The nanobody covers a helical surface of ribonuclease 3 from Chlorobium luteolum, where acidic residues and arginines border a hydrophobic patch. All structures and outcomes here are computed rather than measured, each effect coming from a comparison of predicted interfaces.

Target sequence: MEPLWHKLSALPFFSSRPEKWEGSGAPPSLTAFIRSLFKGKALSLELYATALTHRSMVHDTTAPEITRSNQRLEFLGDSVLGLIISEYLYRRFPEGTEGELSSYRAKIVNGKSLAGFARNLDLGIHLIIGESADQQRIRTSTSTLADAFEALTGAIYLDRGLDAVREFIEEQIIDSPAFEAMVSTENNHKSRLIEHTQSHQLPPPVYTVLSEEGAEHEKTFTIEVSCNGRRLGRGTALRKKDAEQLAAEEAMGALERALTGDVAEDTPAPEETGRG

Starting nanobody: EVQLVESGGGLVQAGGSLRLSCAASGFTFSDYAVGWYRQAPGKQRVVVASIYSGGRTKYPDSVKGRFTISRDNAKNTVYLQMNSLKPEDTAVYYCAKELWSGRWYDHWGQGTQVTVSS

Co-folded model of the target and the binder:
């Protein structure tokens, strides 16, 4: 069976020798895009072309010689991506529980997140899609973009190995602004507090608005959280939800100190300091 | 046994240059990121350059533009070219096998002293 690169090079839009095949063959932007991902001199363009080939090409009558899409590379890439992200999280959060690590991994490697990373690469414009297919819908589809990102990961692994995949993932995911938001514990202190109460068979946390102060456009909310009758935290912010997160953060800190044996004295219920 | 042996350190005048070398053995060198770290007297060891197997490099702002890391996979060797040296570059310089560039390491060399005089 002919390699996919040779089949793509035979299409009117692709060339096996770009300098002599100016009017057809692989578009210069595809070659330039793949080259931009790595500093390596040798490239397996067939692997990357396959990673960018949507399943609509397999049934496209204008290219009957194309027999495979990116689906097998997606399968491989899913496992490689999971390994690399799990490895990173394991080392990044040495005190993290398996449940916390699994939660972070799920946020990072879900379809919406992967599609976002694919959009940061403009991956949709590089997809190879059957002529009779709905081009605009497929190029912007969350599932298509996520699948292509995973397939690209699989291609990098086969072409250059795990260190190259780590480099790619570091650049595209770990160093992105979105990544820090996904793994920040500050984003879900309320959920951690609920989980604590459930694991200790306690009533759920109760949040109480203590005050609303200031001018209409500068109004602040002070909110206190109580667990099992104990005042554990207080937060003040311009939005109620933000004040609740701050209260929960203080409550989690108080609970962690109590578990380590560095507990401050009990704080009376009417006192301002709900810290334990 | 993983071994990393640094060389090329010494005394140099401010504004001068040095090239450090690190000979690696005991692992598949081309499969790993490698880096240079330094430890000044009384300070923590910090990364000054890292390079992935694919050639991507990373530098902190304090040395960017002055230091260049490179690797020769055929010789299992990583280099640090240090130009426009300053007295604050005075430190023991270590070569390291890394998992993630500038983030985690397995093994260190014994270090080589670099002293930059005014």
């Amino acid at each position: 069976m002919e390699p996919l690169w040779h089949k793509l090079s035979a299409l009117p839009f692709f060339s096996s020798r770009p300098e002599k095949w100016e009017g057809s063959g692989a578009p210069p932007s595809l070659t330039a895009f793949i080259r931009s991902l790595f500093k390596g001199k040798a490239l397996s363009l067939e692997l990357y072309a396959t990673a960018l080939t949507h399943r609509s090409m397999v049934h496209d009558t204008t290219a009957p010689e194309i027999t495979r899409s990116n689906q097998r590379l997606e399968f491989l890439g899913d496992s490689v991506l999971g390994l690399i992200i799990s490895e990173y999280l394991y080392r990044r959060f040495p005190e993290g529980t398996e449940g916390e690590l699994s939660s972070y991994r799920a946020k990072i490697v879900n379809g919406k997140s992967l599609a976002g990373f694919a959009r940061n690469l403009d991956l949709g414009i590089h997809l190879i899609i059957g002529e009779s297919a709905d081009q605009q819908r497929i190029r912007t589809s969350t599932s298509t973009l996520a699948d292509a990102f995973e397939a690209l990961t699989g291609a990098i692994y086969l072409d250059r190995g795990l260190d190259a995949v780590r480099e790619f993932i570091e650049e595209q995911i770990i160093d992105s602004p979105a990544f820090e938001a996904m793994v920040s514990t500050e984003n879900n202190h309320k959920s951690r507090l609920i989980e604590h109460t459930q694991s200790h068979q306690l009533p759920p946390p109760v949040y109480t608005v203590l005050s609303e102060e200031g001018a209409e456009h500068e109004k602040t909310f002070t909110i206190e959280v109580s667990c099992n009758g104990r005042r554990l935290g207080r937060g003040t912010a311009l939005r109620k939800k933000d004040a609740e997160q701050l209260a929960a953060e203080e409550a989690m800190g108080a609970l962690e100190r109590a578990l380590t044996g560095d507990v401050a004295e009990d704080t009376p219920a009417p006192e301002e300091t709900g810290r334990g | 046994e993983v071994q990393l042996v640094e060389s090329g350190g010494g005394l140099v005048q401010a504004g001068g240059s040095l090239r450090l070398s690190c000979a690696a053995s005991g692992f598949t060198f081309s499969d790993y990121a490698v880096g240079w770290y330094r430890q000044a007297p009384g300070k923590q060891r910090v990364v000054v350059a890292s390079i992935y197997s694919g050639g991507r490099t990373k530098y902190p702002d304090s040395v960017k533009g002055r230091f260049t890391i490179s690797r020769d996979n055929a010789k299992n060797t990583v280099y640090l070219q240090m130009n426009s040296l300053k007295p604050e570059d005075t430190a023991v310089y270590y070569c390291a096998k890394e998992l993630w560039s500038g983030r985690w390491y397995d093994h260190w060399g014994q270090g080589t002293q670099v002293t930059v005089s005014s």

Numbering is sequential along each chain and follows no antibody scheme. Initially, binder W100 lies against target I84, Y88, R166, E170 and I174, while CDR2 meets the target's acidic D163, E167, E170 and D175. Each mutant is made from, and compared with, the best design so far, called the template.

## Mutant 1

When K97R/G102N/W104F enters the binder, predicted affinity falls sharply. Binder W104 originally rests on target Y88, R91 and R92, whereas K97 and G102 make no lasting contact. The mutant cannot be placed reliably, so no single replacement can be blamed, and the template stays.

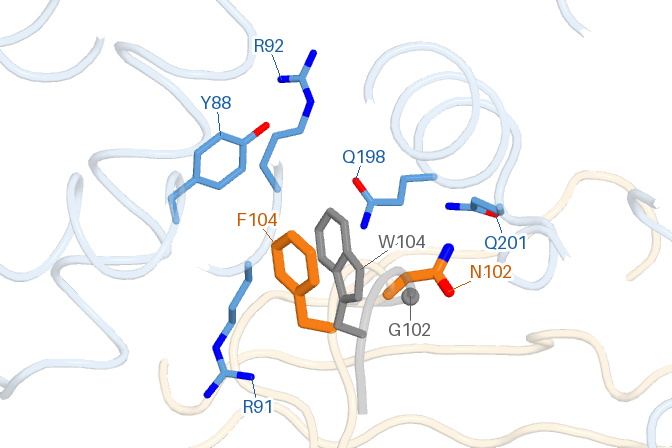
W104F and G102N near target Y88, R91 and R92, with the old binder overlaid on the new pose, old side chains gray, new ones orange and target residues blue. In every panel, a dashed line is a polar contact in that particular model; the discussion ignores those that don't recur across predictions.

## Mutant 2

After D31N/R103K, the modelled interface is plausibly more stable. Binder N31 grazes target R166 as well as D163. Binder K103 leans on target Y88, giving up the arginine's hydrogen bond to it and salt bridges to E170 and D175. These contacts do not readily explain the gain. This mutant becomes the template.

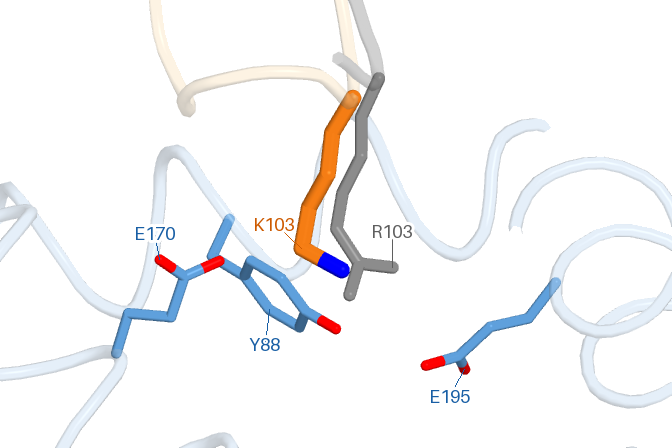
Overlay of R103K near target Y88, E170 and E195.

## Mutant 3

The computed effect of Y52H/W100E/W104D is strongly unfavorable for binding. In the template, Y52 hydrogen-bonds to target E170, and both tryptophans touch target Y88. No dependable pose remains, perhaps because carboxylates cover hydrophobic surface poorly and repel nearby acids.

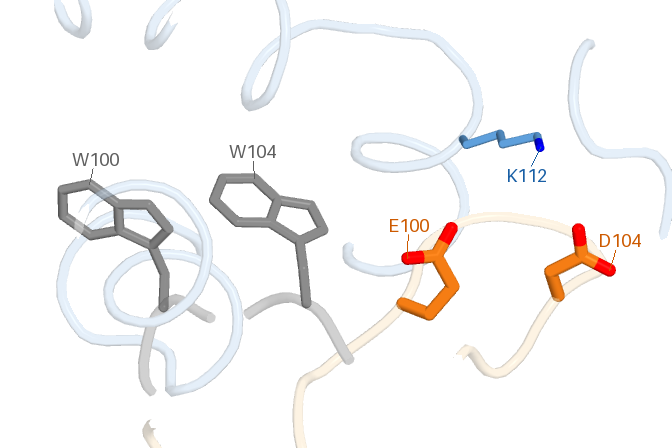
Overlay of W100E and W104D near target K112.

## Mutant 4

If S30D/N31D/K103R goes ahead, the template is expected to remain much the better binder. Two replacements are reversions, making this the starting design plus S30D, yet its placement becomes uncertain. Although binder S30 has no steady contact, added negative charge may be unwelcome near this acidic surface.

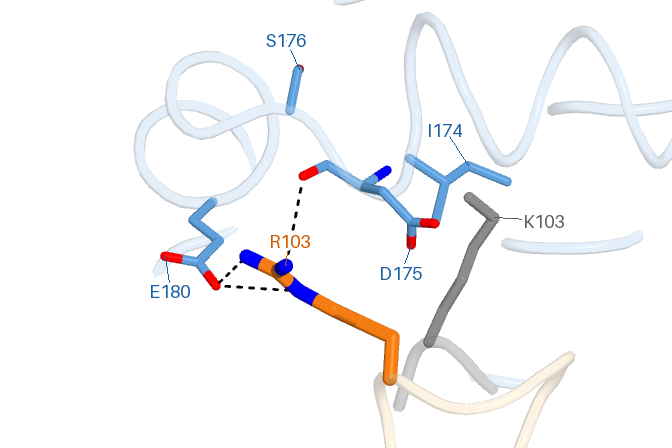
Overlay of K103R near target I174, D175 and E180.

## Mutant 5

Y52N/G55Y/W100V greatly weakens the predicted interaction. It shrinks two aromatic side chains that contact target R166 and E170, and adds bulk where binder G55 skims target K41 and E167. Either lost packing or crowding could explain why no clear pose emerges.

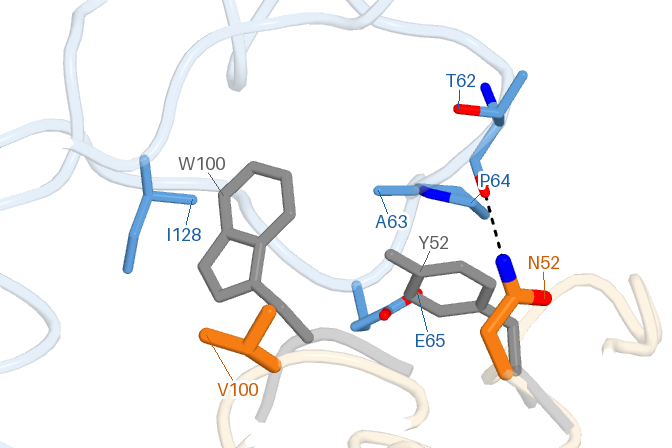
Overlay of W100V and Y52N near target T62, P64, E65 and I128.

## Mutant 6

With N31D/R56K/K97R/L99I/W104F in the binder, predicted affinity rises. Binder I99 reaches target E87, R91 and R166, where the template's leucine meets only R91, and F104 preserves the tryptophan's contacts. Binder K56 stays against target E167 but lacks the arginine's salt bridges, D31 only brushes the target, and R97 has no steady partner.

The pose shifts, bringing binder Y52 against target D163 and binder K103 against target E170. Broader packing may underlie the gain, though no replacement is isolated. All five pass into the new template.

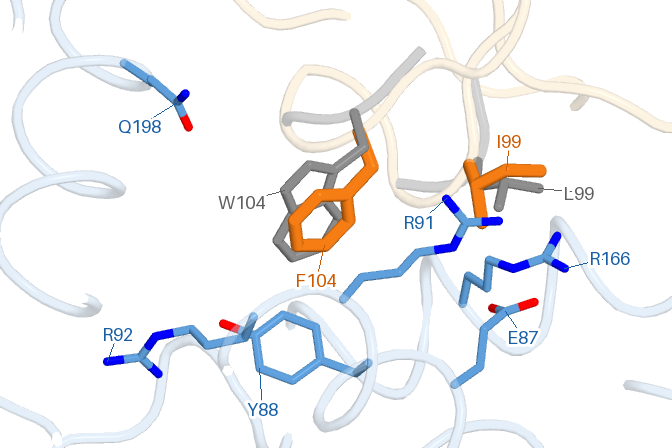
W104F and L99I beside target E87, Y88, R91, R92 and R166.

## Mutant 7

The modelled interface after Y52R/W100L is plausibly far less stable. In the template, W100 spans target I84, Y88, I169 and I174 and hydrogen-bonds to E87, while binder Y52 hydrogen-bonds to target E170. The mutant finds no convincing position, suggesting that at least one ring is hard to replace.

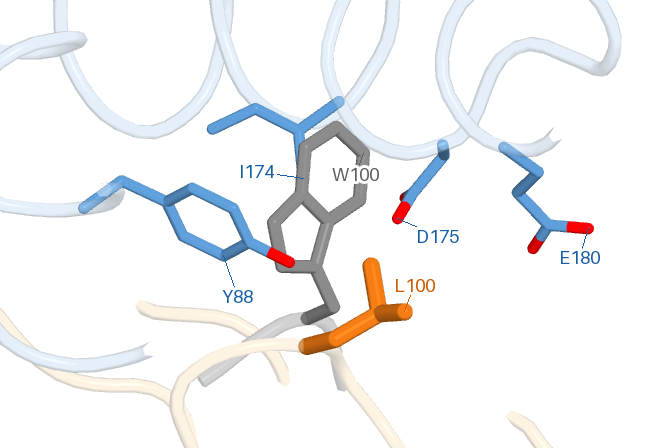
Overlay of W100L near target Y88, I174 and D175.

## Mutant 8

S53T/K103R is computed to be highly unfavorable for binding. Binder S53 hydrogen-bonds to target D163 through backbone and side chain, and binder K103 pairs with target E170 and E195. The larger replacements might disturb either site, but without a trustworthy pose the cause is unresolved.

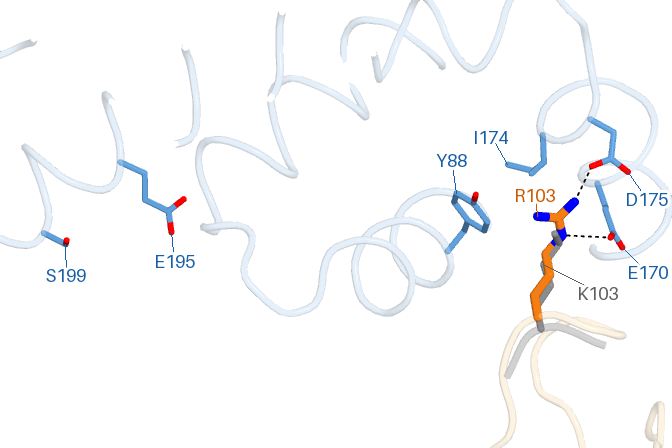
K103R beside target Y88, E170, D175 and E195.

## Mutant 9

If R97K/K103R is made, the template is predicted to be outperformed. Binder residue 97 still has no steady contact. In a shifted pose, binder R103 leaves target Y88, keeps the salt bridges to E170 and E195, and adds one to D175 and a backbone hydrogen bond to Q198. Binder K58 gains target Q201, while binder Y52 loses target D163.

Arginine's broad charged group may suit this acidic cluster, but evidently only in some backgrounds, given mutants 2 and 8. Both replacements are carried forward.

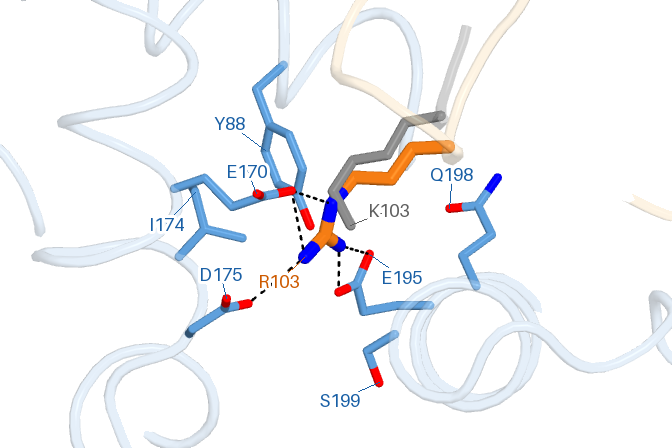
K103R beside target E170, D175, E195 and Q198.

## Mutant 10

K97R/S101T markedly weakens the modelled interaction. Binder S101 only grazes target E170, so the contacts say little about why the pose becomes unreliable. Like mutants 1 and 8, this one combines R97 with R103, and that pairing could underlie all three losses.

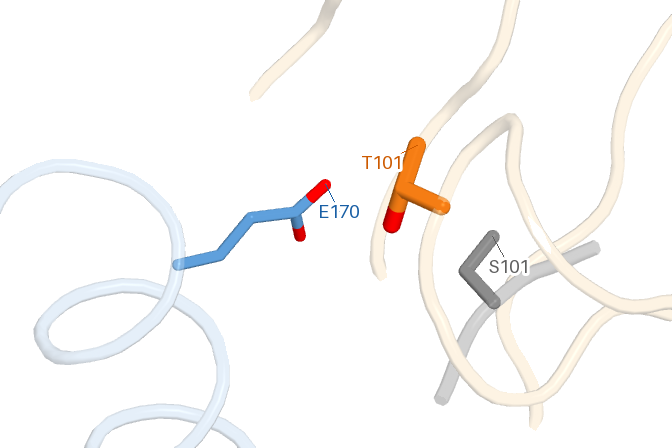
S101T beside target E170.

## Mutant 11

When H107Y is introduced, predicted affinity roughly holds. Neither side chain steadily touches the target. The pose moves, restoring binder Y52 against target D163, while binder A33, Q44 and V46 lose contacts with target D163, P204 and P203, respectively. The template is retained.

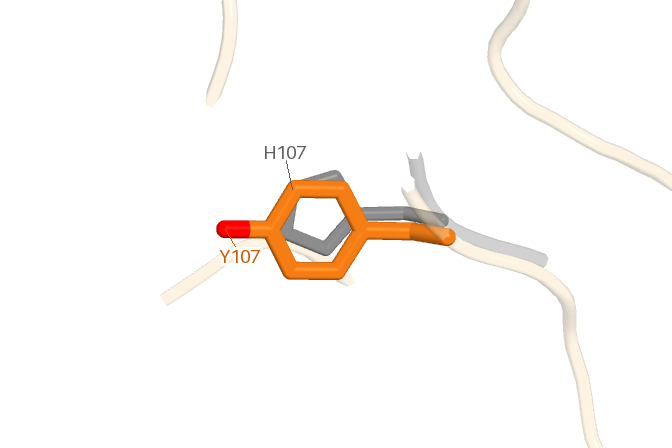
H107Y, with no target residue close enough to draw.

## Mutant 12

After Y32R, the computed interface is plausibly much less stable. Binder Y32 makes only glancing contact with target D163, yet arginine leaves the complex poorly defined. That contact cannot account for the loss; the ring may instead support the binder's loops.

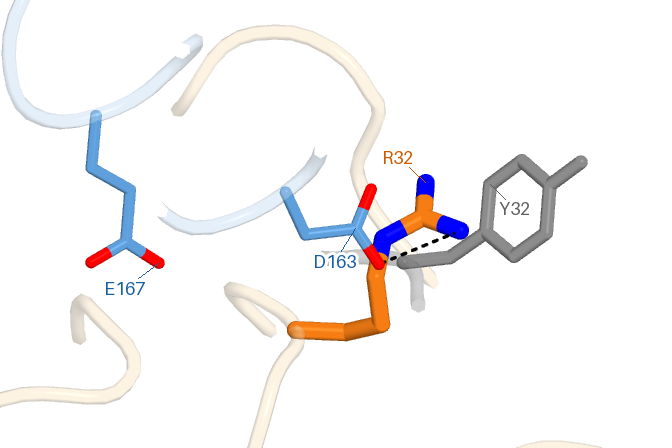
Y32R beside target D163 and E167.

## Mutant 13

The predicted effect of D31E is about neutral for binding. Either acid lightly touches target D163 and R166. Binder Y52 gains contact with target D163, and binder R103 with target S199, without evident benefit, so the template keeps D31.

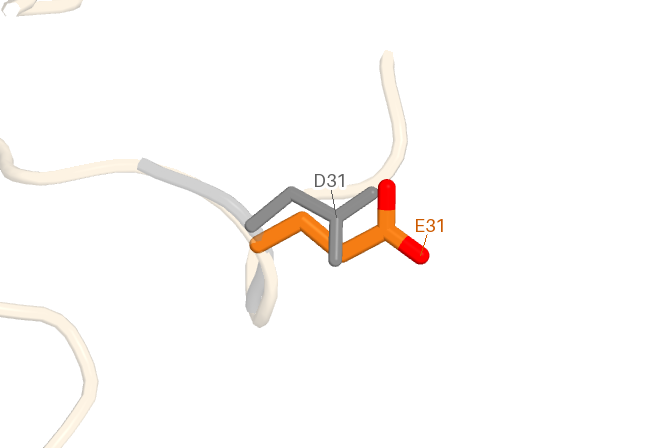
D31E, with no target residue near enough to show.

## Mutant 14

If D31Y/K58F goes ahead, the template is expected to bind far better than the mutant. Binder D31 is peripheral, but K58 forms a salt bridge with target E170 and rests on Q201. Phenylalanine cannot keep that bridge, which may explain the uncertain pose, although D31Y could contribute.

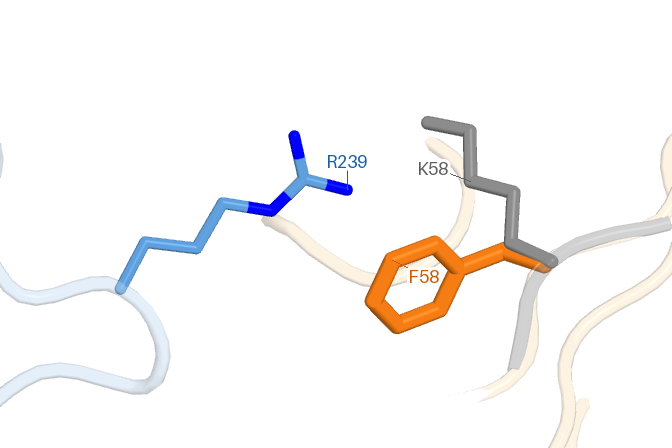
Overlay of K58F near target R239.

## What the target favors

The best design is mutant 9, which differs from the start by R56K/L99I/W104F. It is predicted to bind far better than the starting nanobody, with moderate confidence in its interface.

Final sequence: EVQLVESGGGLVQAGGSLRLSCAASGFTFSDYAVGWYRQAPGKQRVVVASIYSGGKTKYPDSVKGRFTISRDNAKNTVYLQMNSLKPEDTAVYYCAKEIWSGRFYDHWGQGTQVTVSS

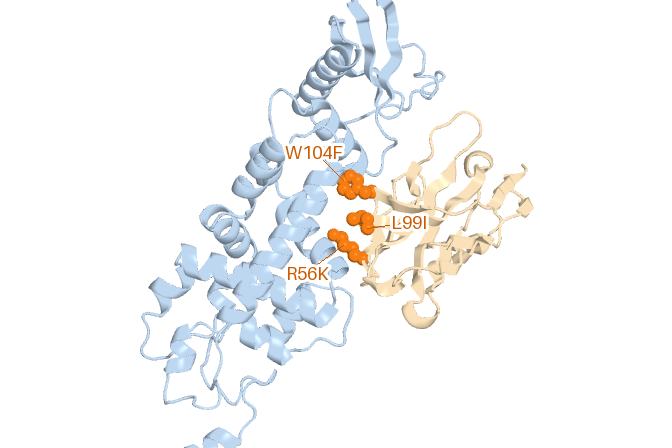
The final complex, with the target pale blue, the binder pale orange and side chains that differ from the start as orange spheres.

The predictions favor a hydrophobic CDR3, with W100 on the patch around target I84, Y88 and I174, I99 against target E87, R91 and R166, and an aromatic residue 104 over target Y88, R91 and R92. Around it, they favor hydrogen bonds from binder Y52 and S53 to target E170 and D163, respectively, and positive side chains at binder 56, 58 and 103 facing target E170, with R103 also reaching D175 and E195.

They tolerate D31E and H107Y in the binder, but disfavor Y32R and an acid at position 30. They also argue against replacing Y52 and W100 together, removing the charge of K58, or pairing R97 with R103, although these cautions rest on mutants with several replacements.